# Mutating a nanobody against a Spirosoma DUF2283 domain-containing protein

Target, the DUF2283 domain-containing protein: MIKIHYDDKYEYYLSYFEGIPVKILRDRKTGEILFDAGSVAECLGYESTQAMMSDDQVLDTINQHTQETGTTPLRRI

Starting nanobody (VHH): QVQLVETGGGLVQAGGSLRLSCATSGFTSGGYITGWYRQAPGKERELVASIIFVIGTNYADSVKGRFTISRDNAKNTISLEMNSLKPDDTAVYYCNIKSGRGGRYNNWGQGTQVTVSS

Predicted structure:
């Protein structure tokens, strides 16, 4: 991972998954890791972030992750 | 070319355990949406468990706490550990992978029978 930016709340990193750049955020206070929703949509092959967020399987998985961890896996930048 | 082969099915008494394995070939490391489904006689195929890259795992309510999905990229294997089995778990179990970028390919195995006797 390559650190590319930070602000008051997050550190921003870039990593690559099979040649696709994925933006990653680290909450500076909690250390929580979140993935940019647009980057993940591209990795998964969706036409857009909205298309990904309209897939019931994705939504159900996000909901279960959030219930189990108290945190969301994705953030829109 | 993606190929999926399920193993590990069989007959087991209620309360017992089984481990299903899905051998995958023709993938690079990149199958991002993977899962296990099941179909009982007279029922529609239903999702049992899935793994979606960086998002997490998802379990059907009926199997939460009893089943565990896992993936071993080094062995090209997707597994389903099934504990505390019930007769209602009797079904043909299928593994599924959407390969490449974002599940544009939808690949199924031939299935393995799991039968849970009372």
């Amino acid at each position: 991972m390559i650190k590319i930016h930070y602000d008051d709340k997050y550190e921003y990193y870039l990593s690559y998954f099979e040649g696709i750049p994925v933006k990653i955020l680290r909450d500076r206070k909690t250390g929580e890791i979140l993935f940019d929703a647009g980057s993940v949509a591209e990795c998964l092959g969706y036409e857009s972030t909205q298309a990904m967020m309209s897939d019931d399987q994705v939504l159900d998985t996000i909901n279960q992750h959030t219930q189990e961890t108290g945190t969301t896996p994705l953030r829109r930048i | 070319q993606v190929q999926l082969v399920e193993t590990g099915g069989g007959l087991v008494q209620a309360g017992g355990s089984l481990r299903l394995s899905c051998a995958t070939s023709g993938f690079t490391s990149g199958g991002y949406i993977t899962g296990w489904y099941r179909q009982a006689p007279g029922k529609e195929r239903e999702l049992v468990a899935s793994i979606i890259f960086v998002i997490g795992t998802n379990y059907a309510d009926s199997v939460k706490g009893r089943f565990t999905i896992s993936r071993d990229n080094a062995k090209n294997t997707i597994s389903l550990e099934m504990n505390s089995l019930k007769p209602d778990d009797t079904a043909v179990y299928y593994c599924n992978i959407k390969s490449g970028r974002g599940g544009r390919y939808n690949n199924w195995g031939q299935g393995t029978q799991v039968t849970v006797s009372s």

The site combined helical target residues (Val40, Cys43, Leu44 and the stretch from Gln57 to Gln64) with Phe17 and Phe35 on strands and Glu18 in a loop. The nanobody's CDR2 covered the hydrophobic part through Ile52, Phe53, Val54 and Ile55, while CDR1 hydrogen-bonded to target Glu18. Numbering is sequential along each chain, rather than by an antibody scheme.

All structures and binding outcomes were computed, and none was measured. Each step mutated the parent, the best nanobody up to that point.

## Step 1: isoleucine 33 to serine, valine 54 to leucine, glycine 102 to lysine

In CDR1, Ile33 grazed target Leu44, Tyr46 and Gln57. CDR2's Val54 rested on target Phe35 and Val40, and CDR3's Gly102 brushed target Leu44 and Gly45.

The mutations were expected to enhance affinity, and this variant became the parent. Leu54 additionally reached target Val22 and Cys43, probably filling the hydrophobic patch better. Lys102 formed a backbone hydrogen bond with target Leu44 and lay against Tyr46, which the nanobody's Tyr32 now also engaged. Ser33 made no lasting contact.

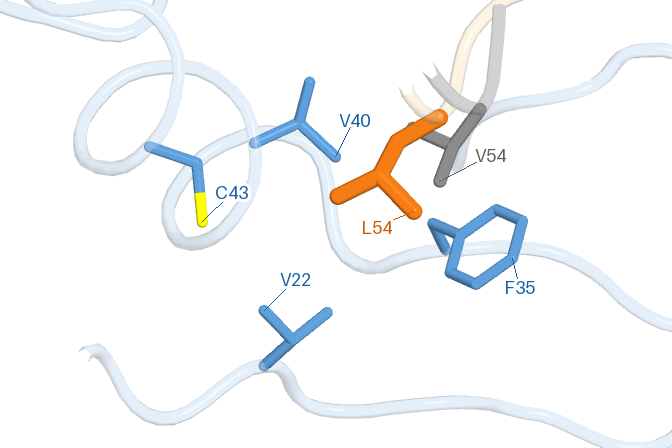
Valine 54 to leucine near target Val22, Phe35, Val40 and Cys43, with the old side chain gray, the new orange and target residues blue. Only one of the repeated predictions is pictured each time, with dashes for its possible hydrogen bonds; only those that persist from model to model count as bonds in the text.

## Step 2: leucine 54 to valine, isoleucine 55 to leucine

Leu54 occupied the patch around target Val22 and Phe35, while Ile55 touched target Val40, Leu44, Val58 and Thr61.

A large reduction in affinity was expected. Val54 fell short of target Val22 and Cys43, and Leu55 traded Val40 and Leu44 for Ile62 and Leu74. The nanobody's Tyr32 also left target Tyr46. Shape seemed to matter here beyond hydrophobicity alone.

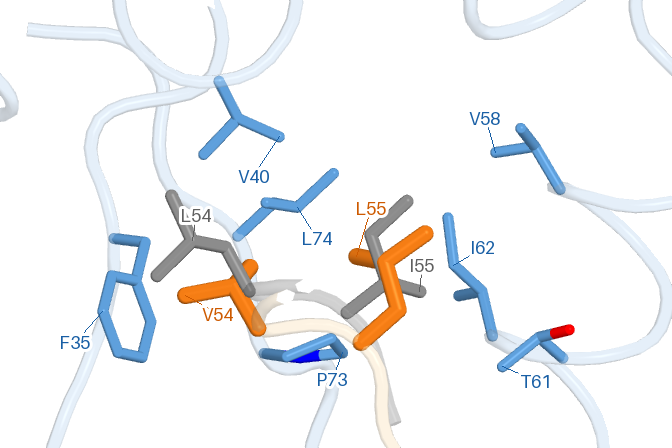
Leucine 54 to valine and isoleucine 55 to leucine, with target Phe35, Val40, Val58, Ile62 and Leu74.

## Step 3: glycine 31 to serine, glycine 56 to asparagine, asparagine 58 to leucine

Gly31 skimmed target Leu44, and Gly56 skimmed target Thr61 and His65. Asn58 lay on target Thr61 and hydrogen-bonded to Gln64.

This set was expected to reduce affinity sharply. Asn56 gained a hydrogen bond to target His65, but Ser31 held nothing steadily, and Leu58 sat against target Asp60 and Gln64 without bonding. Leucine probably suited those polar neighbours poorly. The Tyr32 bond to target Tyr46 and the Leu54 contact with target Val22 also vanished.

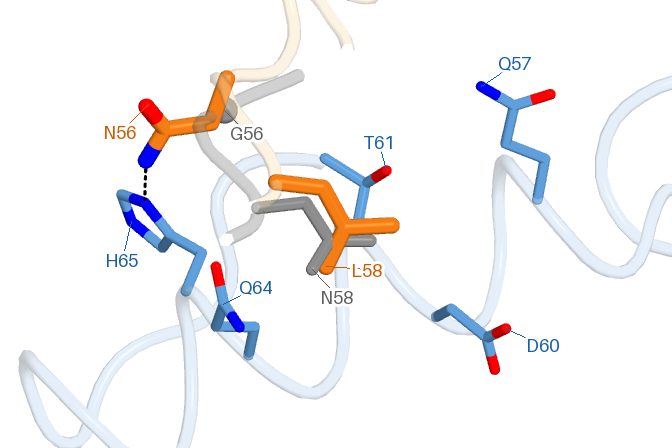
Asparagine 58 to leucine and glycine 56 to asparagine, with target Asp60, Thr61, Gln64 and His65.

## Step 4: threonine 28 to isoleucine, threonine 57 to alanine

Thr28 in CDR1 had no stable contact, and Thr57 in CDR2 lightly touched target Thr61, Gln64 and His65.

The pair was expected to enhance affinity and was carried forward. Ile28 just reached target Glu18, and Ala57 kept the same faint contacts, which did not explain the gain.

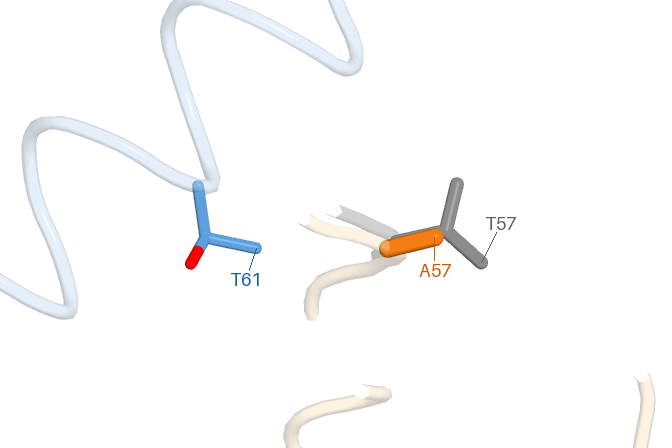
Threonine 57 to alanine beside target Thr61.

## Step 5: phenylalanine 53 to methionine, arginine 101 to serine

Phe53 pressed against target Phe17 and Leu44. Arg101 in CDR3 lay on target Gly45 and hydrogen-bonded to its backbone.

These mutations were expected to reduce affinity. Both new residues only grazed the target, and the nanobody's Tyr32 lost target Leu44 and Tyr46. New hydrogen bonds from Gly31 to target Cys43 and Ser50 to target Gln57 apparently could not replace the aromatic packing and arginine's reach.

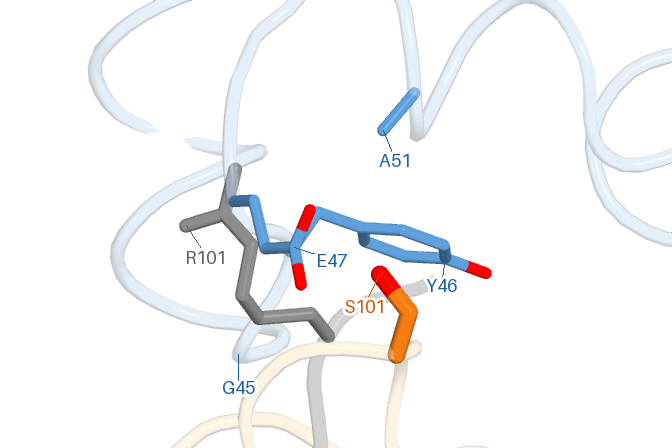
Arginine 101 to serine near target Gly45, Tyr46, Glu47 and Ala51, with the parent laid onto the new pose.

## Step 6: tyrosine 32 to phenylalanine, alanine 57 to leucine, lysine 102 to glycine

Tyr32 contacted target Leu44 and hydrogen-bonded to Tyr46, while Ala57 sat lightly against the helix at target Thr61. Lys102 bonded to the backbone of target Leu44, touched Tyr46 and formed a salt bridge with Glu47.

Affinity was expected to fall steeply, and no reliable complex was predicted. Removing both the tyrosine hydroxyl and the lysine side chain may have loosened the hold on the target's Tyr46 loop.

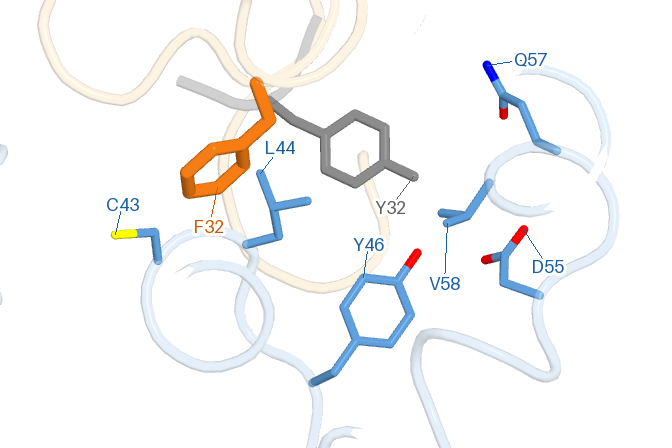
Tyrosine 32 to phenylalanine near target Leu44, Tyr46 and Gln57, laid onto the parent's pose.

## Step 7: glycine 30 to isoleucine, asparagine 58 to arginine, serine 99 to threonine

Gly30 offered a backbone hydrogen bond to target Glu18. Asn58 bonded to target Asp60 and Gln64 and touched Thr61, whereas Ser99 in CDR3 had no steady partner.

Enhanced affinity was expected, making this the new parent. Ile30 kept the backbone bond and added packing on target Phe17 and Glu18. Arg58 stretched along target Gln57, Thr61 and Gln64 and formed a salt bridge with Asp60. The nanobody's Tyr32 gained a bond to target Gln57, while Thr99 stayed uninvolved. Added nonpolar contact and charge pairing plausibly both helped.

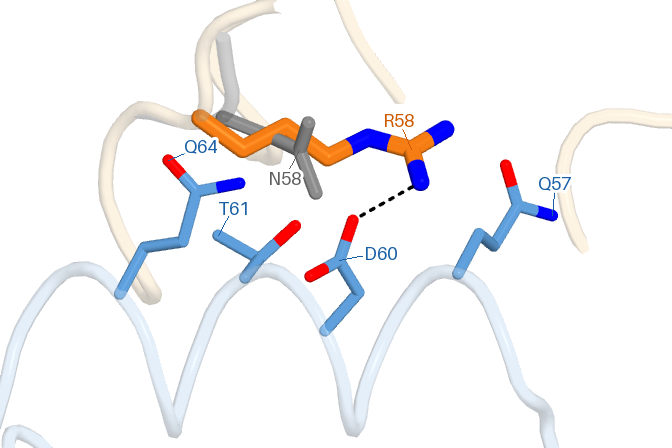
Asparagine 58 to arginine, with target Gln57, Asp60, Thr61 and Gln64.

## Step 8: serine 29 to asparagine, tyrosine 32 to leucine, isoleucine 52 to valine

Ser29 brushed target Glu18. Tyr32 touched target Leu44 and bonded to Tyr46 and Gln57, and Ile52 spanned target Leu44, Gln57, Val58 and Thr61.

The variant was expected to reduce affinity greatly. Leu32 kept its packing but lacked the hydrogen bonds, and the shorter Val52 retained only target Thr61. These losses likely outweighed a new bond from Asn29 to target Glu18.

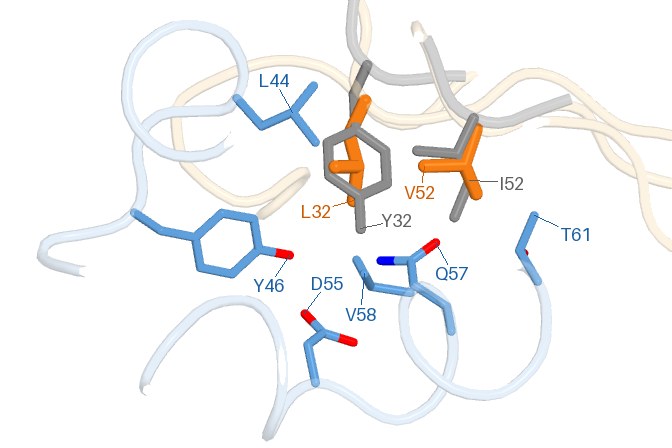
Tyrosine 32 to leucine and isoleucine 52 to valine, with target Leu44, Tyr46, Gln57, Val58 and Thr61.

## Step 9: serine 29 to isoleucine, isoleucine 30 to alanine

Ser29 was marginal to target Glu18, while Ile30 packed on both Phe17 and Glu18.

Here affinity was expected to drop severely, with no trustworthy pose. Alanine would cover less of target Phe17, but earlier parents had docked with glycine there, so the bulkier Ile29 may have contributed.

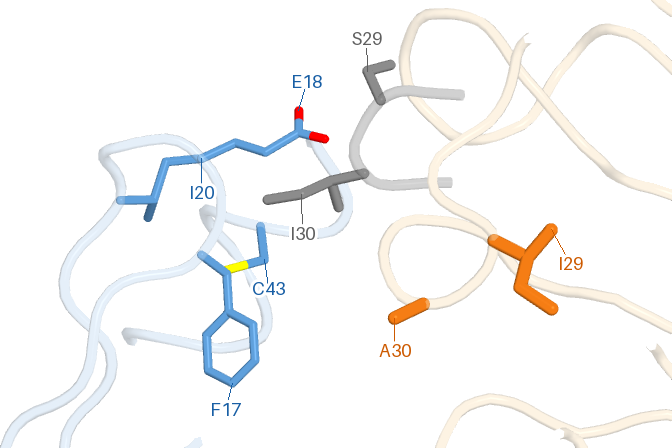
Isoleucine 30 to alanine and serine 29 to isoleucine near target Phe17 and Glu18, laid onto the parent's pose.

## Step 10: serine 29 to threonine, glycine 56 to leucine, tyrosine 59 to leucine

Ser29 lay near target Glu18, and Gly56 near target Thr61 and His65. Tyr59 bonded through its backbone to target Gln64.

The combination was expected to reduce affinity drastically, and its placement was uncertain. Leu56 might have crowded the target helix or strained a loop that relied on glycine's flexibility.

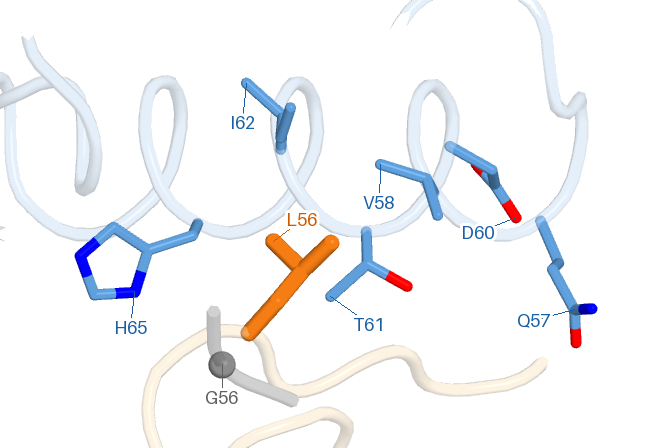
Glycine 56 to leucine near target Thr61, Ile62 and His65, laid onto the parent's pose.

## Step 11: phenylalanine 53 to alanine, isoleucine 55 to phenylalanine, arginine 58 to asparagine

Phe53 covered target Phe17 and Leu44, Ile55 fitted among target Val40, Val58, Thr61 and Ile62, and Arg58 paired with target Asp60.

Much lower affinity was expected, and no dependable pose emerged. Asn58 had served earlier parents, so the likelier problem was removing a ring at position 53 while adding one to the space isoleucine had filled.

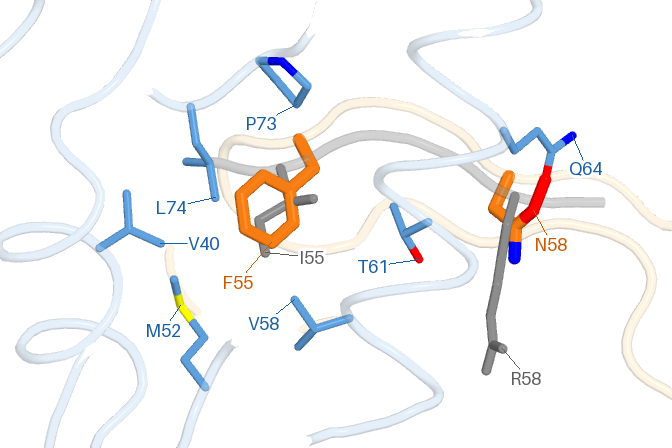
Isoleucine 55 to phenylalanine and arginine 58 to asparagine, with target Val40, Val58, Thr61 and Gln64.

## Step 12: isoleucine 30 to serine, isoleucine 55 to histidine, arginine 58 to asparagine

Ile30 lay on target Phe17 and Glu18, Ile55 against target Val40 and the helix carrying Ile62, and Arg58 against target Asp60.

These changes were expected to reduce affinity heavily, leaving the binding mode unresolved. Polar replacements probably matched the hydrophobic surfaces poorly, and asparagine could not form the salt bridge.

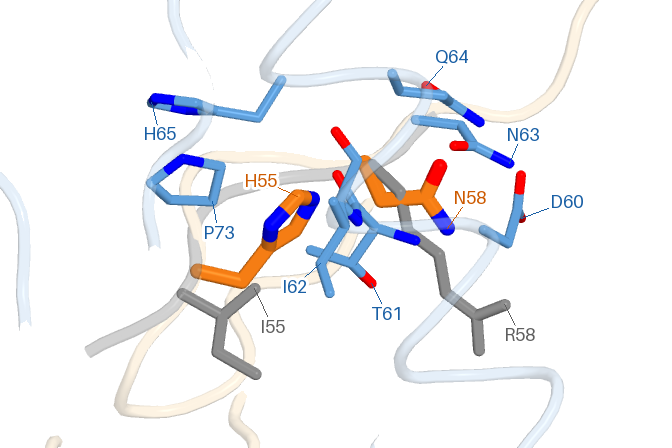
Isoleucine 55 to histidine and arginine 58 to asparagine near target Asp60, Thr61 and Ile62, laid onto the parent's pose.

## Step 13: isoleucine 30 to threonine, alanine 57 to leucine, tyrosine 59 to phenylalanine

Ile30 engaged target Phe17 and Glu18, Ala57 grazed target Thr61, Gln64 and His65, and Tyr59 bonded to target Gln64.

A reduction in affinity was expected. Leu57 and Phe59 preserved their predecessors' contacts, but Thr30 lost target Phe17 and the backbone bond to Glu18, the likeliest cause. The nanobody's Arg58 also slipped off target Gln57.

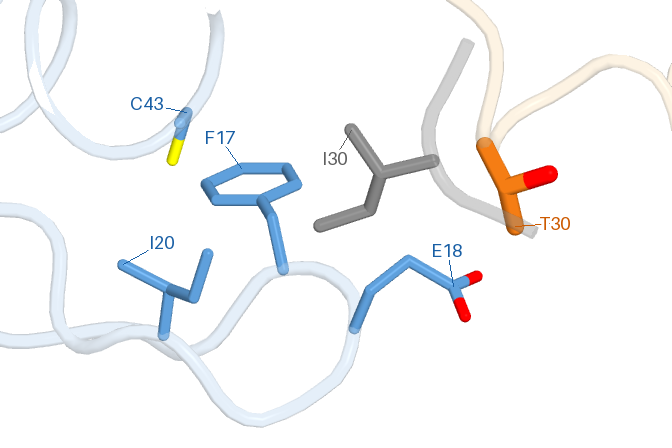
Isoleucine 30 to threonine, with target Phe17, Glu18, Ile20 and Cys43.

## Step 14: serine 29 to glycine, alanine 57 to glycine, arginine 58 to lysine

Ser29 and Ala57 made glancing contacts, around target Glu18 and Thr61 respectively. Arg58 lay along the target helix, paired with Asp60.

Affinity was expected to decline substantially. Gly29 brushed target Phe35, and neither Gly57 nor Lys58 held the target. Ile30 lost its bond to target Glu18, and Ile52 left target Gln57 and Val58. Lysine may not have matched arginine's broad guanidinium group, or the glycines may have loosened the loops.

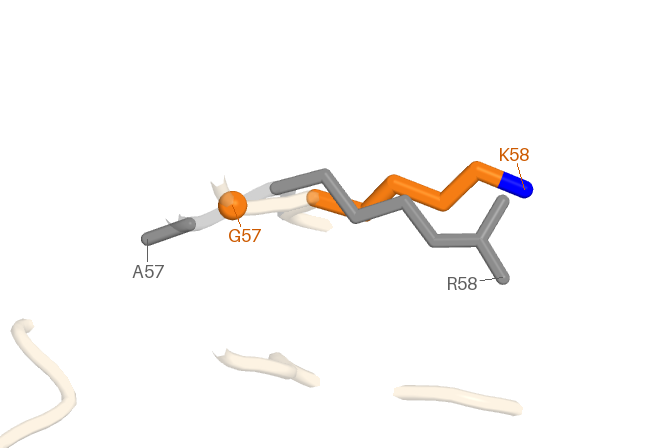
Arginine 58 to lysine and alanine 57 to glycine, with the parent laid onto the new pose and no target residue close enough to draw.

## Step 15: phenylalanine 53 to tyrosine, alanine 57 to valine

Phe53 bridged target Phe17 and Leu44, and Ala57 skimmed target Thr61, Gln64 and His65.

The pair was expected to reduce affinity by a wide margin. Tyr53 kept only target Phe17, Val57 no longer reached target His65, and Ile55 lost target Ile62. An extra hydroxyl in nonpolar surroundings may have displaced the loop.

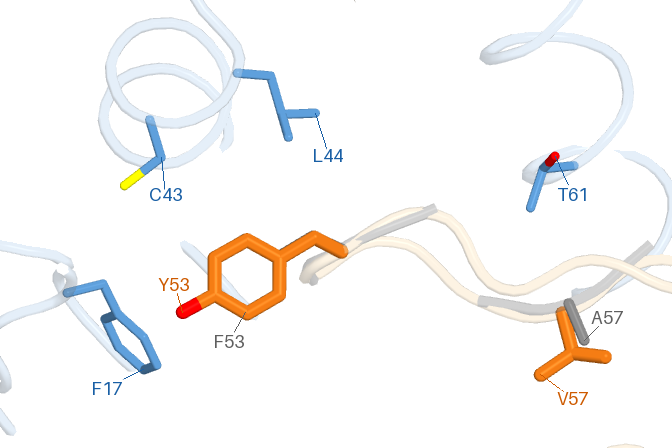
Phenylalanine 53 to tyrosine and alanine 57 to valine, with target Phe17, Cys43, Leu44 and Thr61.

## Step 16: isoleucine 30 to valine, leucine 54 to isoleucine

Ile30 touched target Phe17 and Glu18, and Leu54 nestled among target Phe17, Val22, Phe35 and Val40.

These conservative swaps were expected to reduce affinity. Val30 retained target Glu18, and Ile54 retained Phe35 and Val40, but both lost Phe17, and Val22 was left uncontacted. A shorter chain at position 30 and branching nearer the backbone at 54 probably limited their reach.

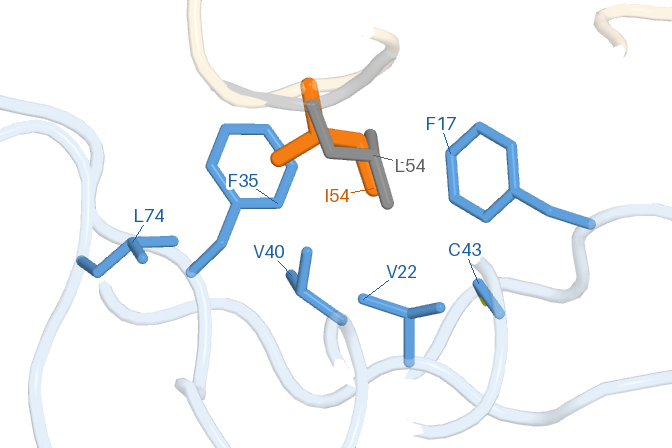
Leucine 54 to isoleucine, with target Phe17, Val22, Phe35 and Val40.

## Step 17: serine 29 to glycine, leucine 54 to threonine

Ser29 grazed target Glu18, while Leu54 filled the patch around target Val22 and Phe35.

A major loss of affinity was expected, with no credible complex. Threonine, short and polar, likely suited the patch poorly, although Gly29 could share the responsibility.

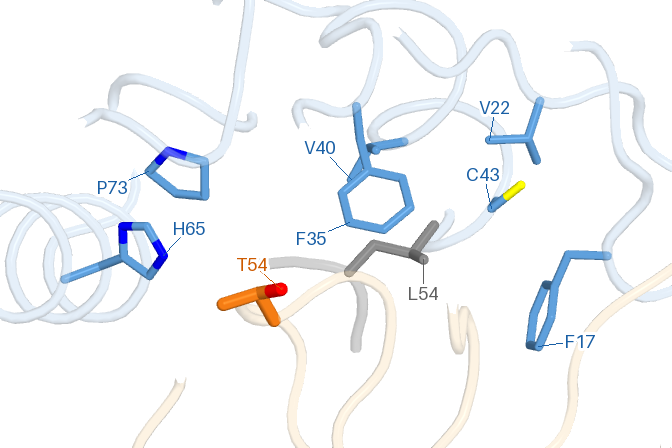
Leucine 54 to threonine, with target Phe17, Val22, Phe35 and Val40.

## The resulting design

The best design came from step 7, with a confidently modelled interface and far higher expected affinity than the start. It carried Ile28, Ile30, Ser33, Leu54, Ala57, Arg58, Thr99 and Lys102.

Final nanobody: QVQLVETGGGLVQAGGSLRLSCATSGFISIGYSTGWYRQAPGKERELVASIIFLIGARYADSVKGRFTISRDNAKNTISLEMNSLKPDDTAVYYCNIKTGRKGRYNNWGQGTQVTVSS

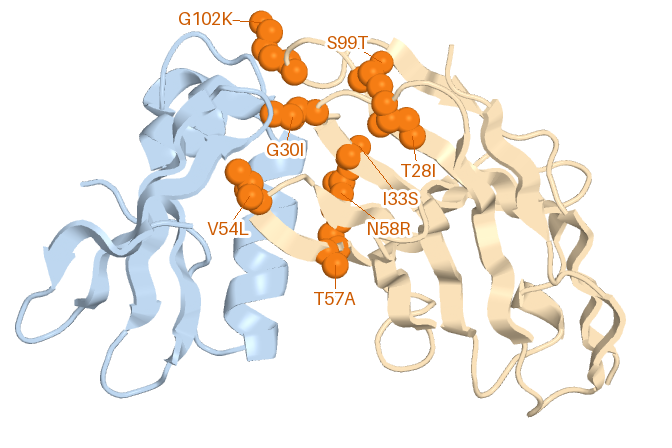
The final complex, with the target pale blue, the nanobody pale orange and side chains differing from the start as orange spheres.

## What this target wants from a binder

Mutations always came in groups, so individual preferences remained inferences. The predictions favored a closely fitted hydrophobic CDR2: Ile52 against target Leu44 and Val58, Phe53 between target Phe17 and Leu44, Leu54 reaching target Val22 and Phe35, and Ile55 against target Val40 and Ile62. In CDR1, Ile30 added cover over target Phe17.

Around that core, they favored long side chains able to pack and make polar bonds: Tyr32 with target Tyr46 and Gln57, Arg58 with target Asp60, and Arg101 and Lys102 along the target's Leu44 to Tyr46 stretch.

They disfavored variants that shortened, reshaped or added polarity to the core, removed the Tyr32 hydroxyl or replaced Arg58, even with lysine. Every variant altering the nanobody's Ser29 or Gly56 was also predicted to bind much more weakly, though the contacts did not establish why.